The target is a YopX protein domain-containing protein from Fusobacterium.

Target sequence: MSFEVITVGIFKGSSYVITHIDDGRYNWYCGYVEVPKNHIYFEQHYDDINDIECHGGLTYSGYRFRDGAYYIGFDTNHFDSEPCNNVVFVENECLNIIDQLIKLNN

Starting binder: QNEDYNVKQRQEGDKVRVFLRSKKTGKEVELLLPPGSSFEVSPNGVIRLTVKPASEEDYFRILKKLVEFLQ

Modelled complex:
């Protein structure tokens, strides 16, 4: 299994990371969005995050990529992911998650 | 041509050096991008670094600098 960072970015002050995974048979993407320390979802497990909508639901939560940085994430490794299994879609979802986080923090 | 940032890029061998300035804070950051990288600030304010496969450590170092720049 290989894991590669494809994109790092910032939108409205929030970072996101897109990775590509290839297990030799299938490949897919993961999108990760940083949750700011002052956000209500900081350090929350994705099963406890109910107000964020994204492709396939959130499937990741944890510290990653940078010291002290907390991220939530989703992936395109689902049965119905075929039209979504591309970097353009995954980036747009990351931006949508960022917008939803900001909305909840106001 | 983003309202929030000035961006300049300079070719340095097979790498690109990016100078990014926040119009709101006046802060500046300088990034040295891995070979084959692209750096973009979109009209809607997305700062994006895209490359073909590269060292994760380089990406995380760049991400750290960008986050600090925005603080």
């Amino acid at each position: 299994m290989s894991f590669e960072v494809i994109t790092v970015g910032i939108f409205k002050g929030s970072s996101y990371v897109i990775t590509h995974i290839d297990d030799g048979r299938y490949n897919w993407y993961c999108g990760y969005v940083e949750v700011p320390k002052n956000h209500i979802y900081f350090e929350q497990h994705y099963d406890d995050i109910n107000d964020i909508e994204c492709h396939g639901g959130l499937t990741y939560s944890g510290y990653r990529f940078r010291d002290g940085a907390y991220y939530i994430g989703f992936d395109t490794n689902h049965f119905d992911s075929e039209p979504c299994n591309n970097v353009v879609f995954v980036e747009n979802e990351c931006l949508n998650i960022i917008d939803q986080l900001i909305k909840l923090n106001n | 041509q983003n309202e929030d940032y000035n961006v300049k890029q300079r070719q340095e061998g097979d790498k690109v050096r990016v100078f990014l300035r926040s119009k709101k804070t006046g802060k500046e950051v300088e990034l040295l991008l891995p070979p084959g990288s692209s750096f973009e600030v979109s009209p809607n304010g997305v700062i994006r670094l895209t490359v073909k496969p590269a060292s994760e450590e380089d990406y995380f170092r760049i991400l750290k600098k960008l986050v600090e720049f925005l603080q």

Every structure and binding outcome here is a computer prediction, not a measurement.

## Trial 1: L63E+L70Y

The way I read the prediction, L63E+L70Y is a non-event for binding. On the binder's helix, Leu63 lies against the target's Ile10, Ser15 and Arg66. Glutamate gains hydrogen bonds to target Ser15 and Tyr71 and a salt bridge to Arg66, but sits near the target's like-charged Glu34. Binder Tyr70 keeps the contact with target Ile10 and adds Lys12 and Gly13. Gains and costs may cancel, and the start remains our best so far, the incumbent.

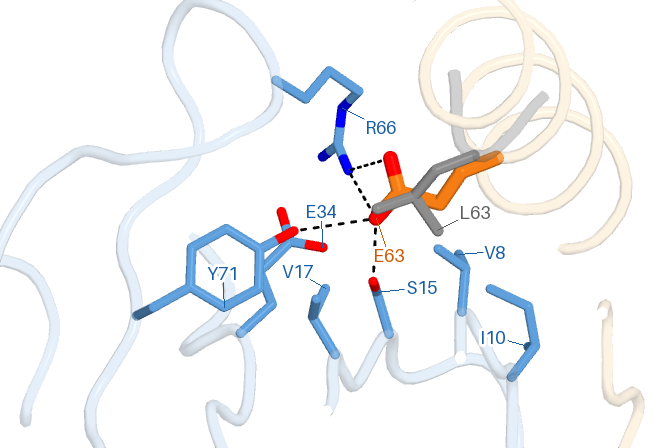
Here is L63E, old side chain gray and new one orange, with target residues including Ser15, Glu34, Arg66 and Tyr71 in blue. In every panel, a dashed line is a polar contact in that particular model; the text counts only contacts that most of the models share.

## Trial 2: L63T

Per the model, binding after L63T moves neither up nor down appreciably. The smaller threonine touches the target's Val17 and Phe65 in place of leucine's partners. But the whole binder sits differently, so I would not conclude that threonine does leucine's job.

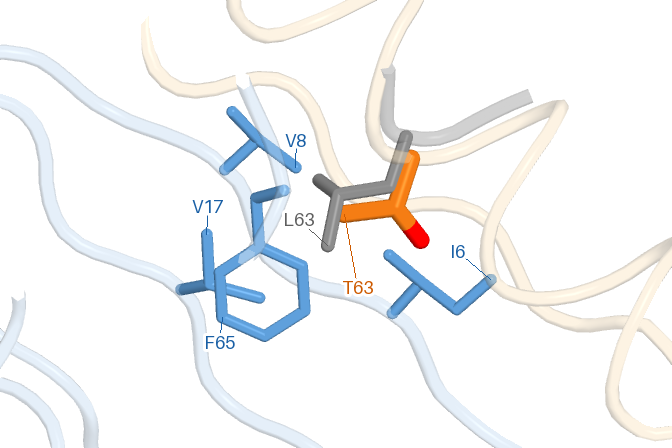
L63T appears near target Val17 and Phe65, with the old binder laid onto the new pose.

## Trial 3: R48F+F60L

For predicted binding, R48F+F60L is severely detrimental. In the incumbent, Arg48 on the binder's strand touches target Thr7 and forms a salt bridge with Glu91, while the binder's helical Phe60 meets target Val5 and Phe65. The variant cannot be placed reliably, so we have no new contacts to read. Losing the charge pair is a plausible cause, but I cannot separate the mutations.

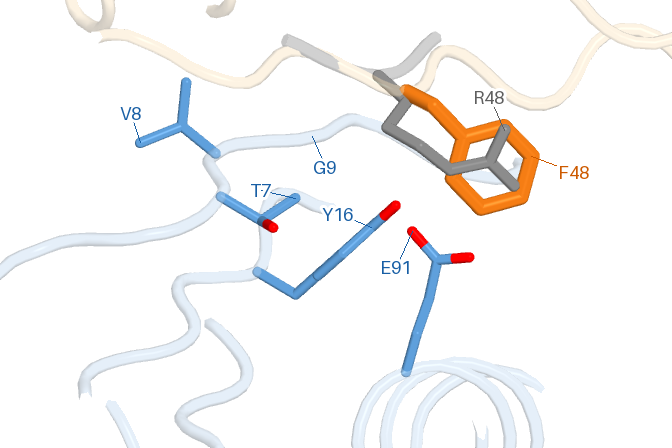
R48F is shown near target Thr7 and Glu91, with the variant laid onto the earlier design's pose.

## Trial 4: V51F

The predicted outcome of V51F is an improvement in target engagement. The binder's Val51 holds target Ile6 through a backbone hydrogen bond, strand to strand. Phenylalanine keeps that bond and lays its ring against target Val5, probably burying hydrophobic surface that valine cannot reach. We carry V51F forward.

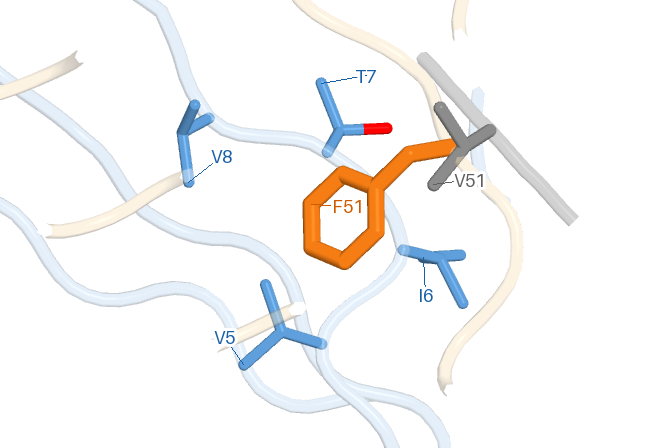
Here we see V51F beside the target strand from Val5 to Val8.

## Trial 5: L63E

As I see the prediction, L63E alone is a loss for binding. Glutamate again bonds to target Ser15 and Arg66 and approaches Glu34, giving up leucine's contact with target Ile10. Binder Leu49 also loses its packing against target Val8. Repulsion and the cost of taking a charge out of water may outweigh the new bonds. Trial 1 had both Tyr70 and Val51 in the binder, so either could explain the difference.

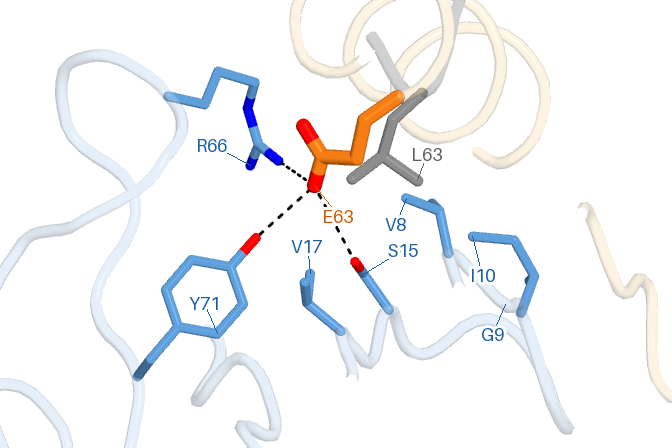
L63E is drawn among target Val8, Ile10, Ser15 and Arg66.

## Trial 6: F51Y

After F51Y, modelled binding moves downward from the incumbent. Tyrosine preserves the backbone bond to target Ile6 but loses the contact with Val5, although binder Tyr59 now reaches target Val8. The only addition is a hydroxyl, which suggests that this spot prefers a wholly nonpolar ring.

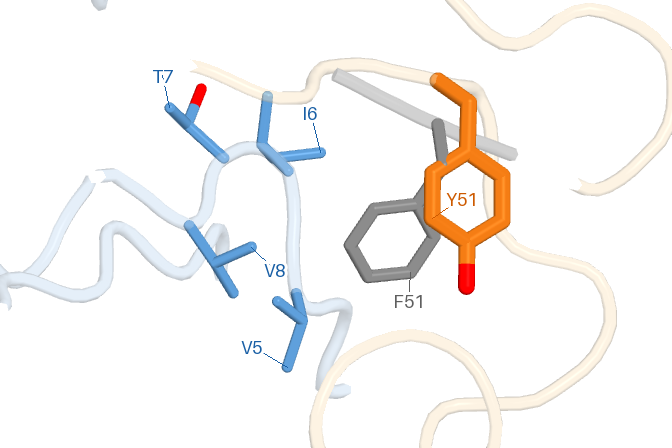
This is F51Y alongside target Val5, Ile6, Thr7 and Val8.

## Trial 7: R48N+L66R

For binding to the target, R48N+L66R is predicted to be highly detrimental. Short, neutral asparagine cannot reproduce the salt bridge to target Glu91, and arginine puts a charge where the binder's helical Leu66 rests on target Ile10. No trustworthy arrangement of the complex emerges. Replacing binder Arg48 has again accompanied a large loss, but again another mutation could be responsible.

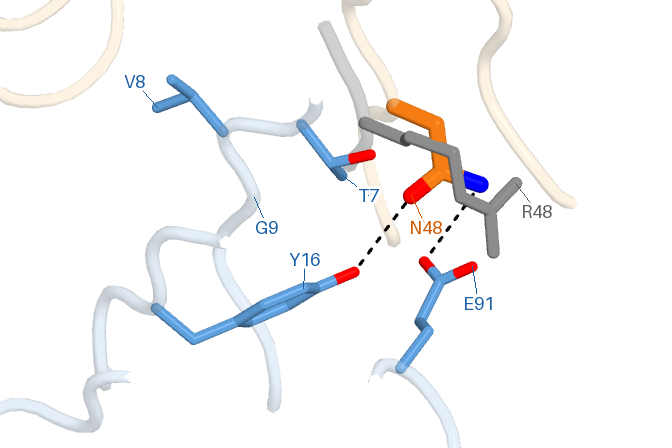
R48N is shown with target Thr7, Tyr16 and Glu91.

## Trial 8: L49F

The computed outcome of L49F is a loss of engagement. At this strand position, both leucine and phenylalanine touch target Val8 and bond to its backbone. Elsewhere, binder Tyr59 gains contacts with target Ile6 and Thr7, while binder Pro53 leaves target Glu4. The larger ring may disturb its neighbors, but the contacts do not clearly explain the loss.

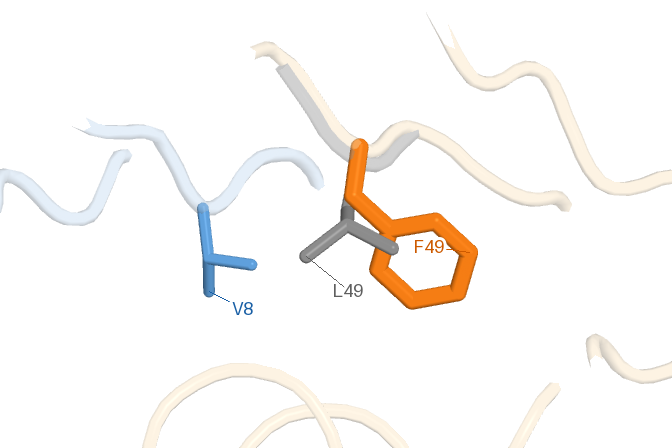
Here is L49F next to target Val8.

## Trial 9: P53K

To my eye, P53K is a large predicted gain for binding. Proline, in the loop after the binder's strand, simply touches target Glu4. Lysine keeps that contact and adds a salt bridge. Packing shifts too: binder Ile47 meets target Ile10, binder Tyr59 and Leu63 meet target Phe65, and binder Phe60 leaves target Val5. The charge pair is the likeliest explanation, though freeing the loop from proline may help. P53K joins V51F in the incumbent.

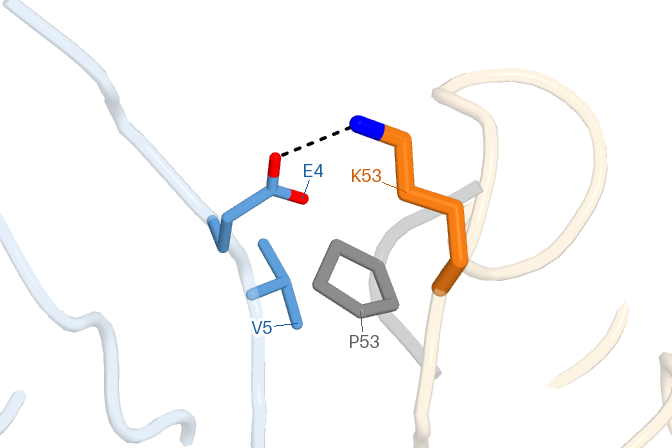
P53K appears beside target Glu4 and Val5.

## Trial 10: L49V+F60R

Per the model, binding after L49V+F60R moves upward. Valine, well suited to strands, keeps the backbone bond to target Val8 and restores packing there that the incumbent's leucine lacks. Arginine still leans on target Phe65, and adds a hydrogen bond to its backbone and a salt bridge to target Asp67. Binder Ile47 loses its packing against target Ile10. Either mutation could supply the gain, and both go forward.

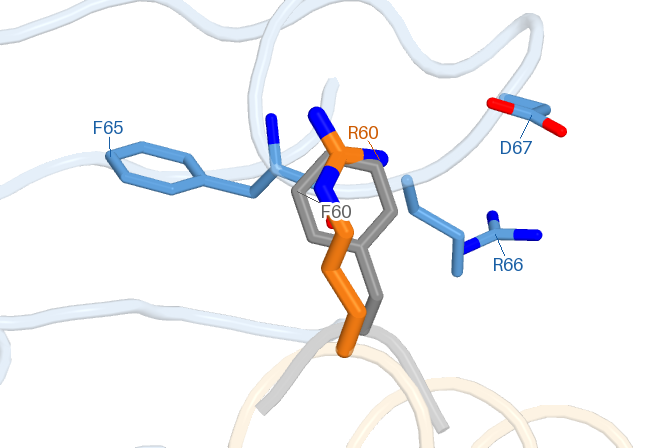
We see F60R with target Phe65, Arg66 and Asp67.

## Trial 11: V49E+L63W

For expected binding, V49E+L63W is strongly detrimental. Glutamate retains the backbone bond to target Val8 but no longer nestles against it. Tryptophan reaches target Ser15 and Val17 and leaves Phe65. Meanwhile binder Lys53 loses target Glu4, and binder Arg60 stops resting on target Phe65. A charge beside a hydrophobic residue, extra bulk on the helix, or both may be unsettling the interface.

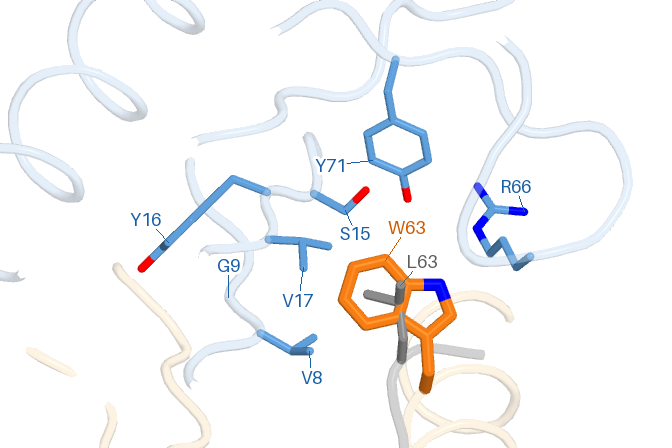
L63W is drawn among target Val8, Ser15, Val17 and Arg66.

## Trial 12: A54S

The modelled outcome of A54S is essentially no change in engagement. Alanine in the binder's loop only grazes target Glu4 and Val5. Serine forms hydrogen bonds with both, while binder Val49 loses its packing against target Val8. Such bonds may merely replace bonds to water, and we keep alanine.

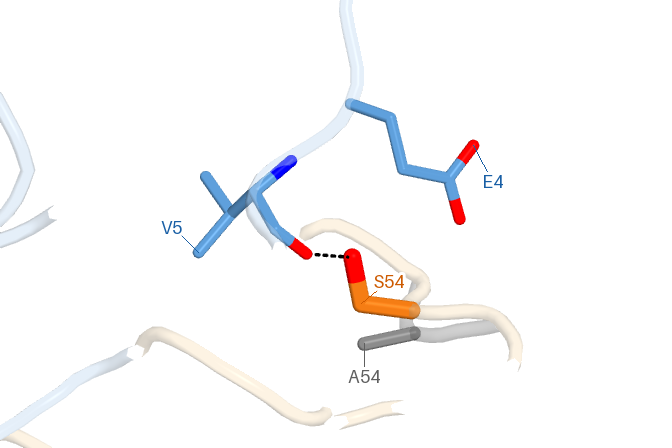
This is A54S near target Glu4 and Val5.

## Trial 13: R60M

The way I see it, R60M is a non-event for predicted binding. Methionine stays against target Phe65 but gives up the bond to its backbone and the salt bridge to target Asp67. So those polar contacts seem dispensable, and I would hesitate to credit them for the gain in trial 10. The incumbent keeps arginine.

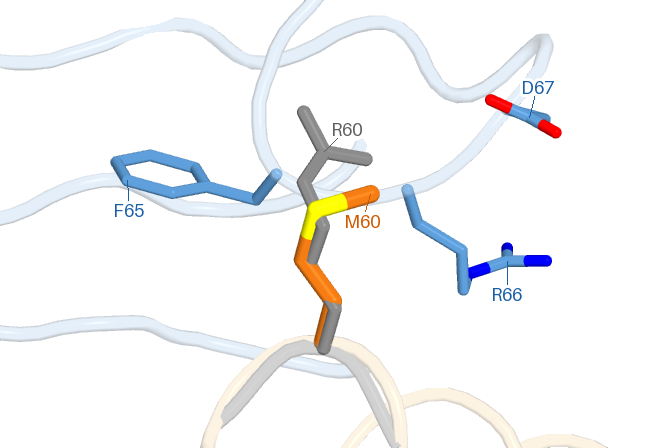
R60M is shown beside target Phe65, Arg66 and Asp67.

## Trial 14: L63K+V67L

After L63K+V67L, computed binding moves downward. Lysine pairs with target Asp67 and bonds to Tyr71, but abandons leucine's contacts with target Phe65 and Arg66. Binder position 67, one helical turn along, also leaves target Arg66, for Ile10 and Ser15. The binder's Val49, Lys53 and Arg60 all lose packing. The new polar bonds apparently fail to compensate, though I cannot assign blame to one mutation.

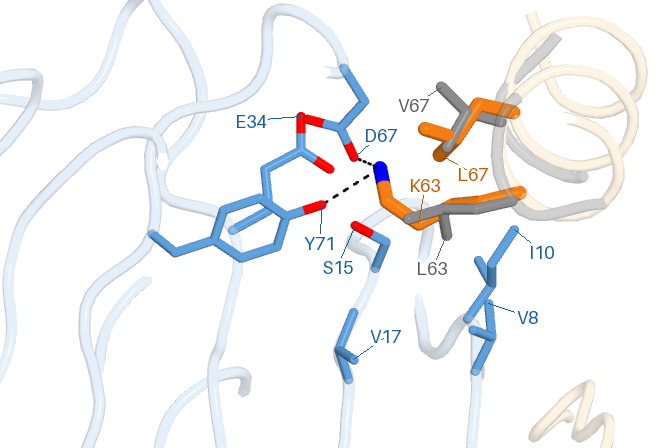
Here is L63K+V67L with target Ile10, Ser15, Asp67 and Tyr71.

## Trial 15: K53M+R60P

For binding as modelled, K53M+R60P is detrimental. Methionine loses the salt bridge to target Glu4 and finds no lasting partner. Proline only brushes target Phe65, with none of arginine's polar bonds, and binder Leu63 loses that ring too. Both the missing charge in the loop and proline's tendency to disrupt helices are plausible causes.

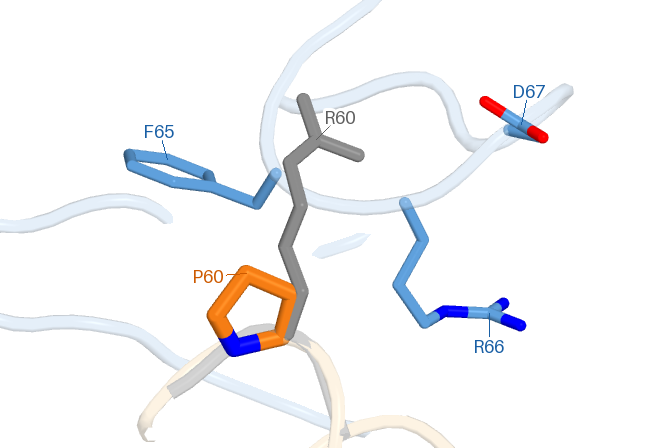
R60P appears with target Phe65, Arg66 and Asp67.

## Trial 16: L63D

The expected outcome of L63D is a loss of engagement. Aspartate stays against target Val8 and Arg66, adding a hydrogen bond to Ser15 and a salt bridge to Arg66, but loses target Phe65. As with glutamate alone, I infer that charge pairing does not repay the cost of putting a carboxylate in this partly hydrophobic site.

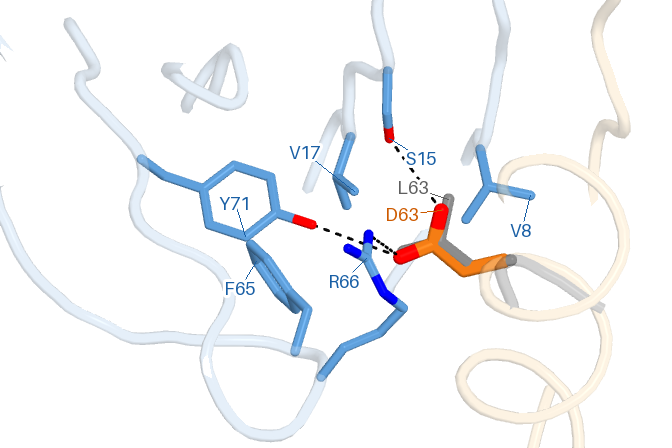
We see L63D among target Val8, Ser15, Phe65 and Arg66.

## Trial 17: L63V+L70F

On my reading, L63V+L70F makes little difference to predicted binding. Valine retains target Val8 and Arg66 but not Phe65, and binder Arg60 loses its bond to that residue's backbone. Phenylalanine covers target Ile10 and Gly13 just as leucine does. These hydrophobic swaps seem tolerated, at least together, and the incumbent stands.

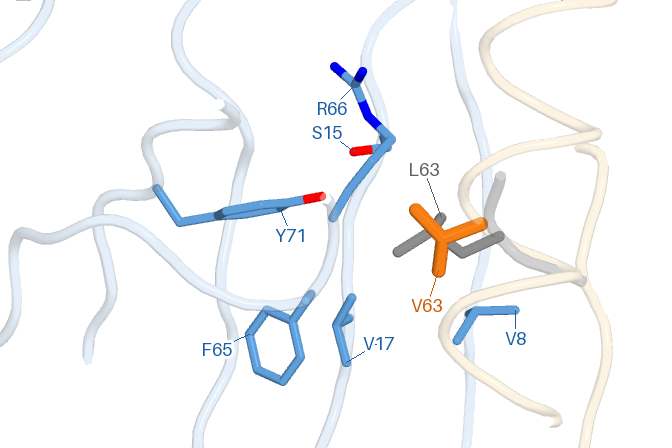
L63V is drawn with target Val8, Phe65 and Arg66.

## Trial 18: V46F

Per the model, binding after V46F moves downward. Valine on the binder's strand fits against the target's Phe11, Tyr16 and Leu95. Phenylalanine keeps only Phe11, although binder Arg48 picks up target Thr7. The ring is probably too large for this hydrophobic niche, and we keep valine.

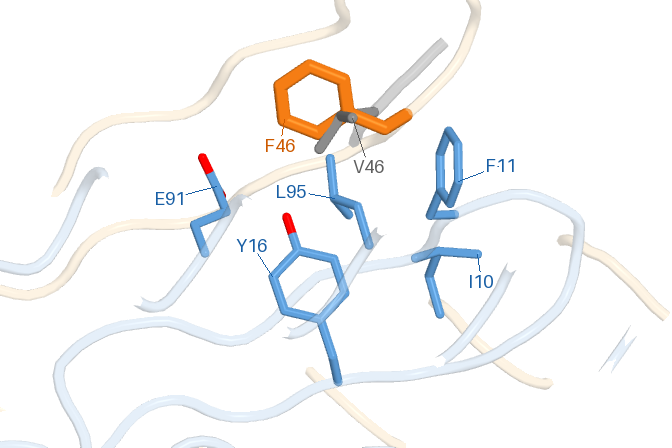
This is V46F near target Phe11, Tyr16 and Leu95.

## What the target wants

The best design overall is the incumbent from trial 10, carrying L49V+V51F+P53K+F60R. It is predicted to bind far better than the start, with a confidently modelled interface.

Final binder: QNEDYNVKQRQEGDKVRVFLRSKKTGKEVELLLPPGSSFEVSPNGVIRVTFKKASEEDYRRILKKLVEFLQ

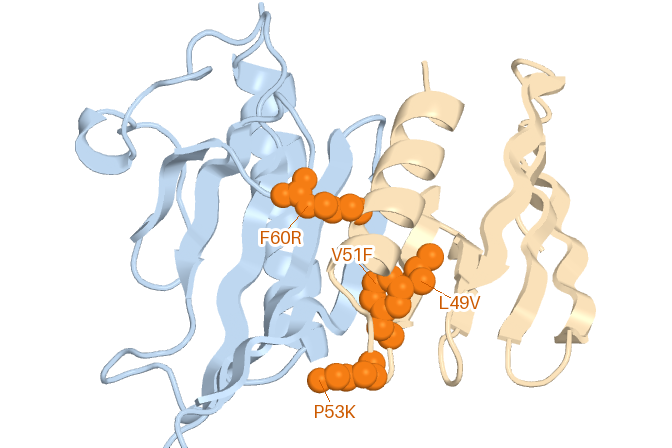
Here is the whole final complex, target pale blue and binder pale orange, with side chains that differ from the start as orange spheres.

The predictions favor a binder strand that pairs with the target's, with backbone bonds from binder positions 47, 49 and 51 to target Ile10, Val8 and Ile6. Along it, they favor compact hydrophobic residues at 46 and 49, and phenylalanine at 51 against target Val5.

They also favor positive charges facing the target's glutamates. Binder Lys53, opposite Glu4, brings the largest predicted gain. Binder Arg48, opposite Glu91, looks worth keeping, although it is never changed alone.

On the binder's helix, Tyr59 lies against target Val5 and Phe65, and position 60 does about equally well with arginine or methionine against Phe65. Nothing tried beats leucine at binder position 63, among target Val8, Phe65 and Arg66. Binder Leu66 and Leu70 cover target Ile10, and binder Val67 rests against target Arg66.

Finally, the predictions argue against bulky rings at binder positions 46 and 49, tyrosine at 51 and acidic residues at 63. From paired mutations only, they also cast doubt on charge at 49 or 66, lysine or tryptophan at 63, and proline at 60. Across this interface, they favor keeping hydrophobic packing intact over trading it for extra polar bonds.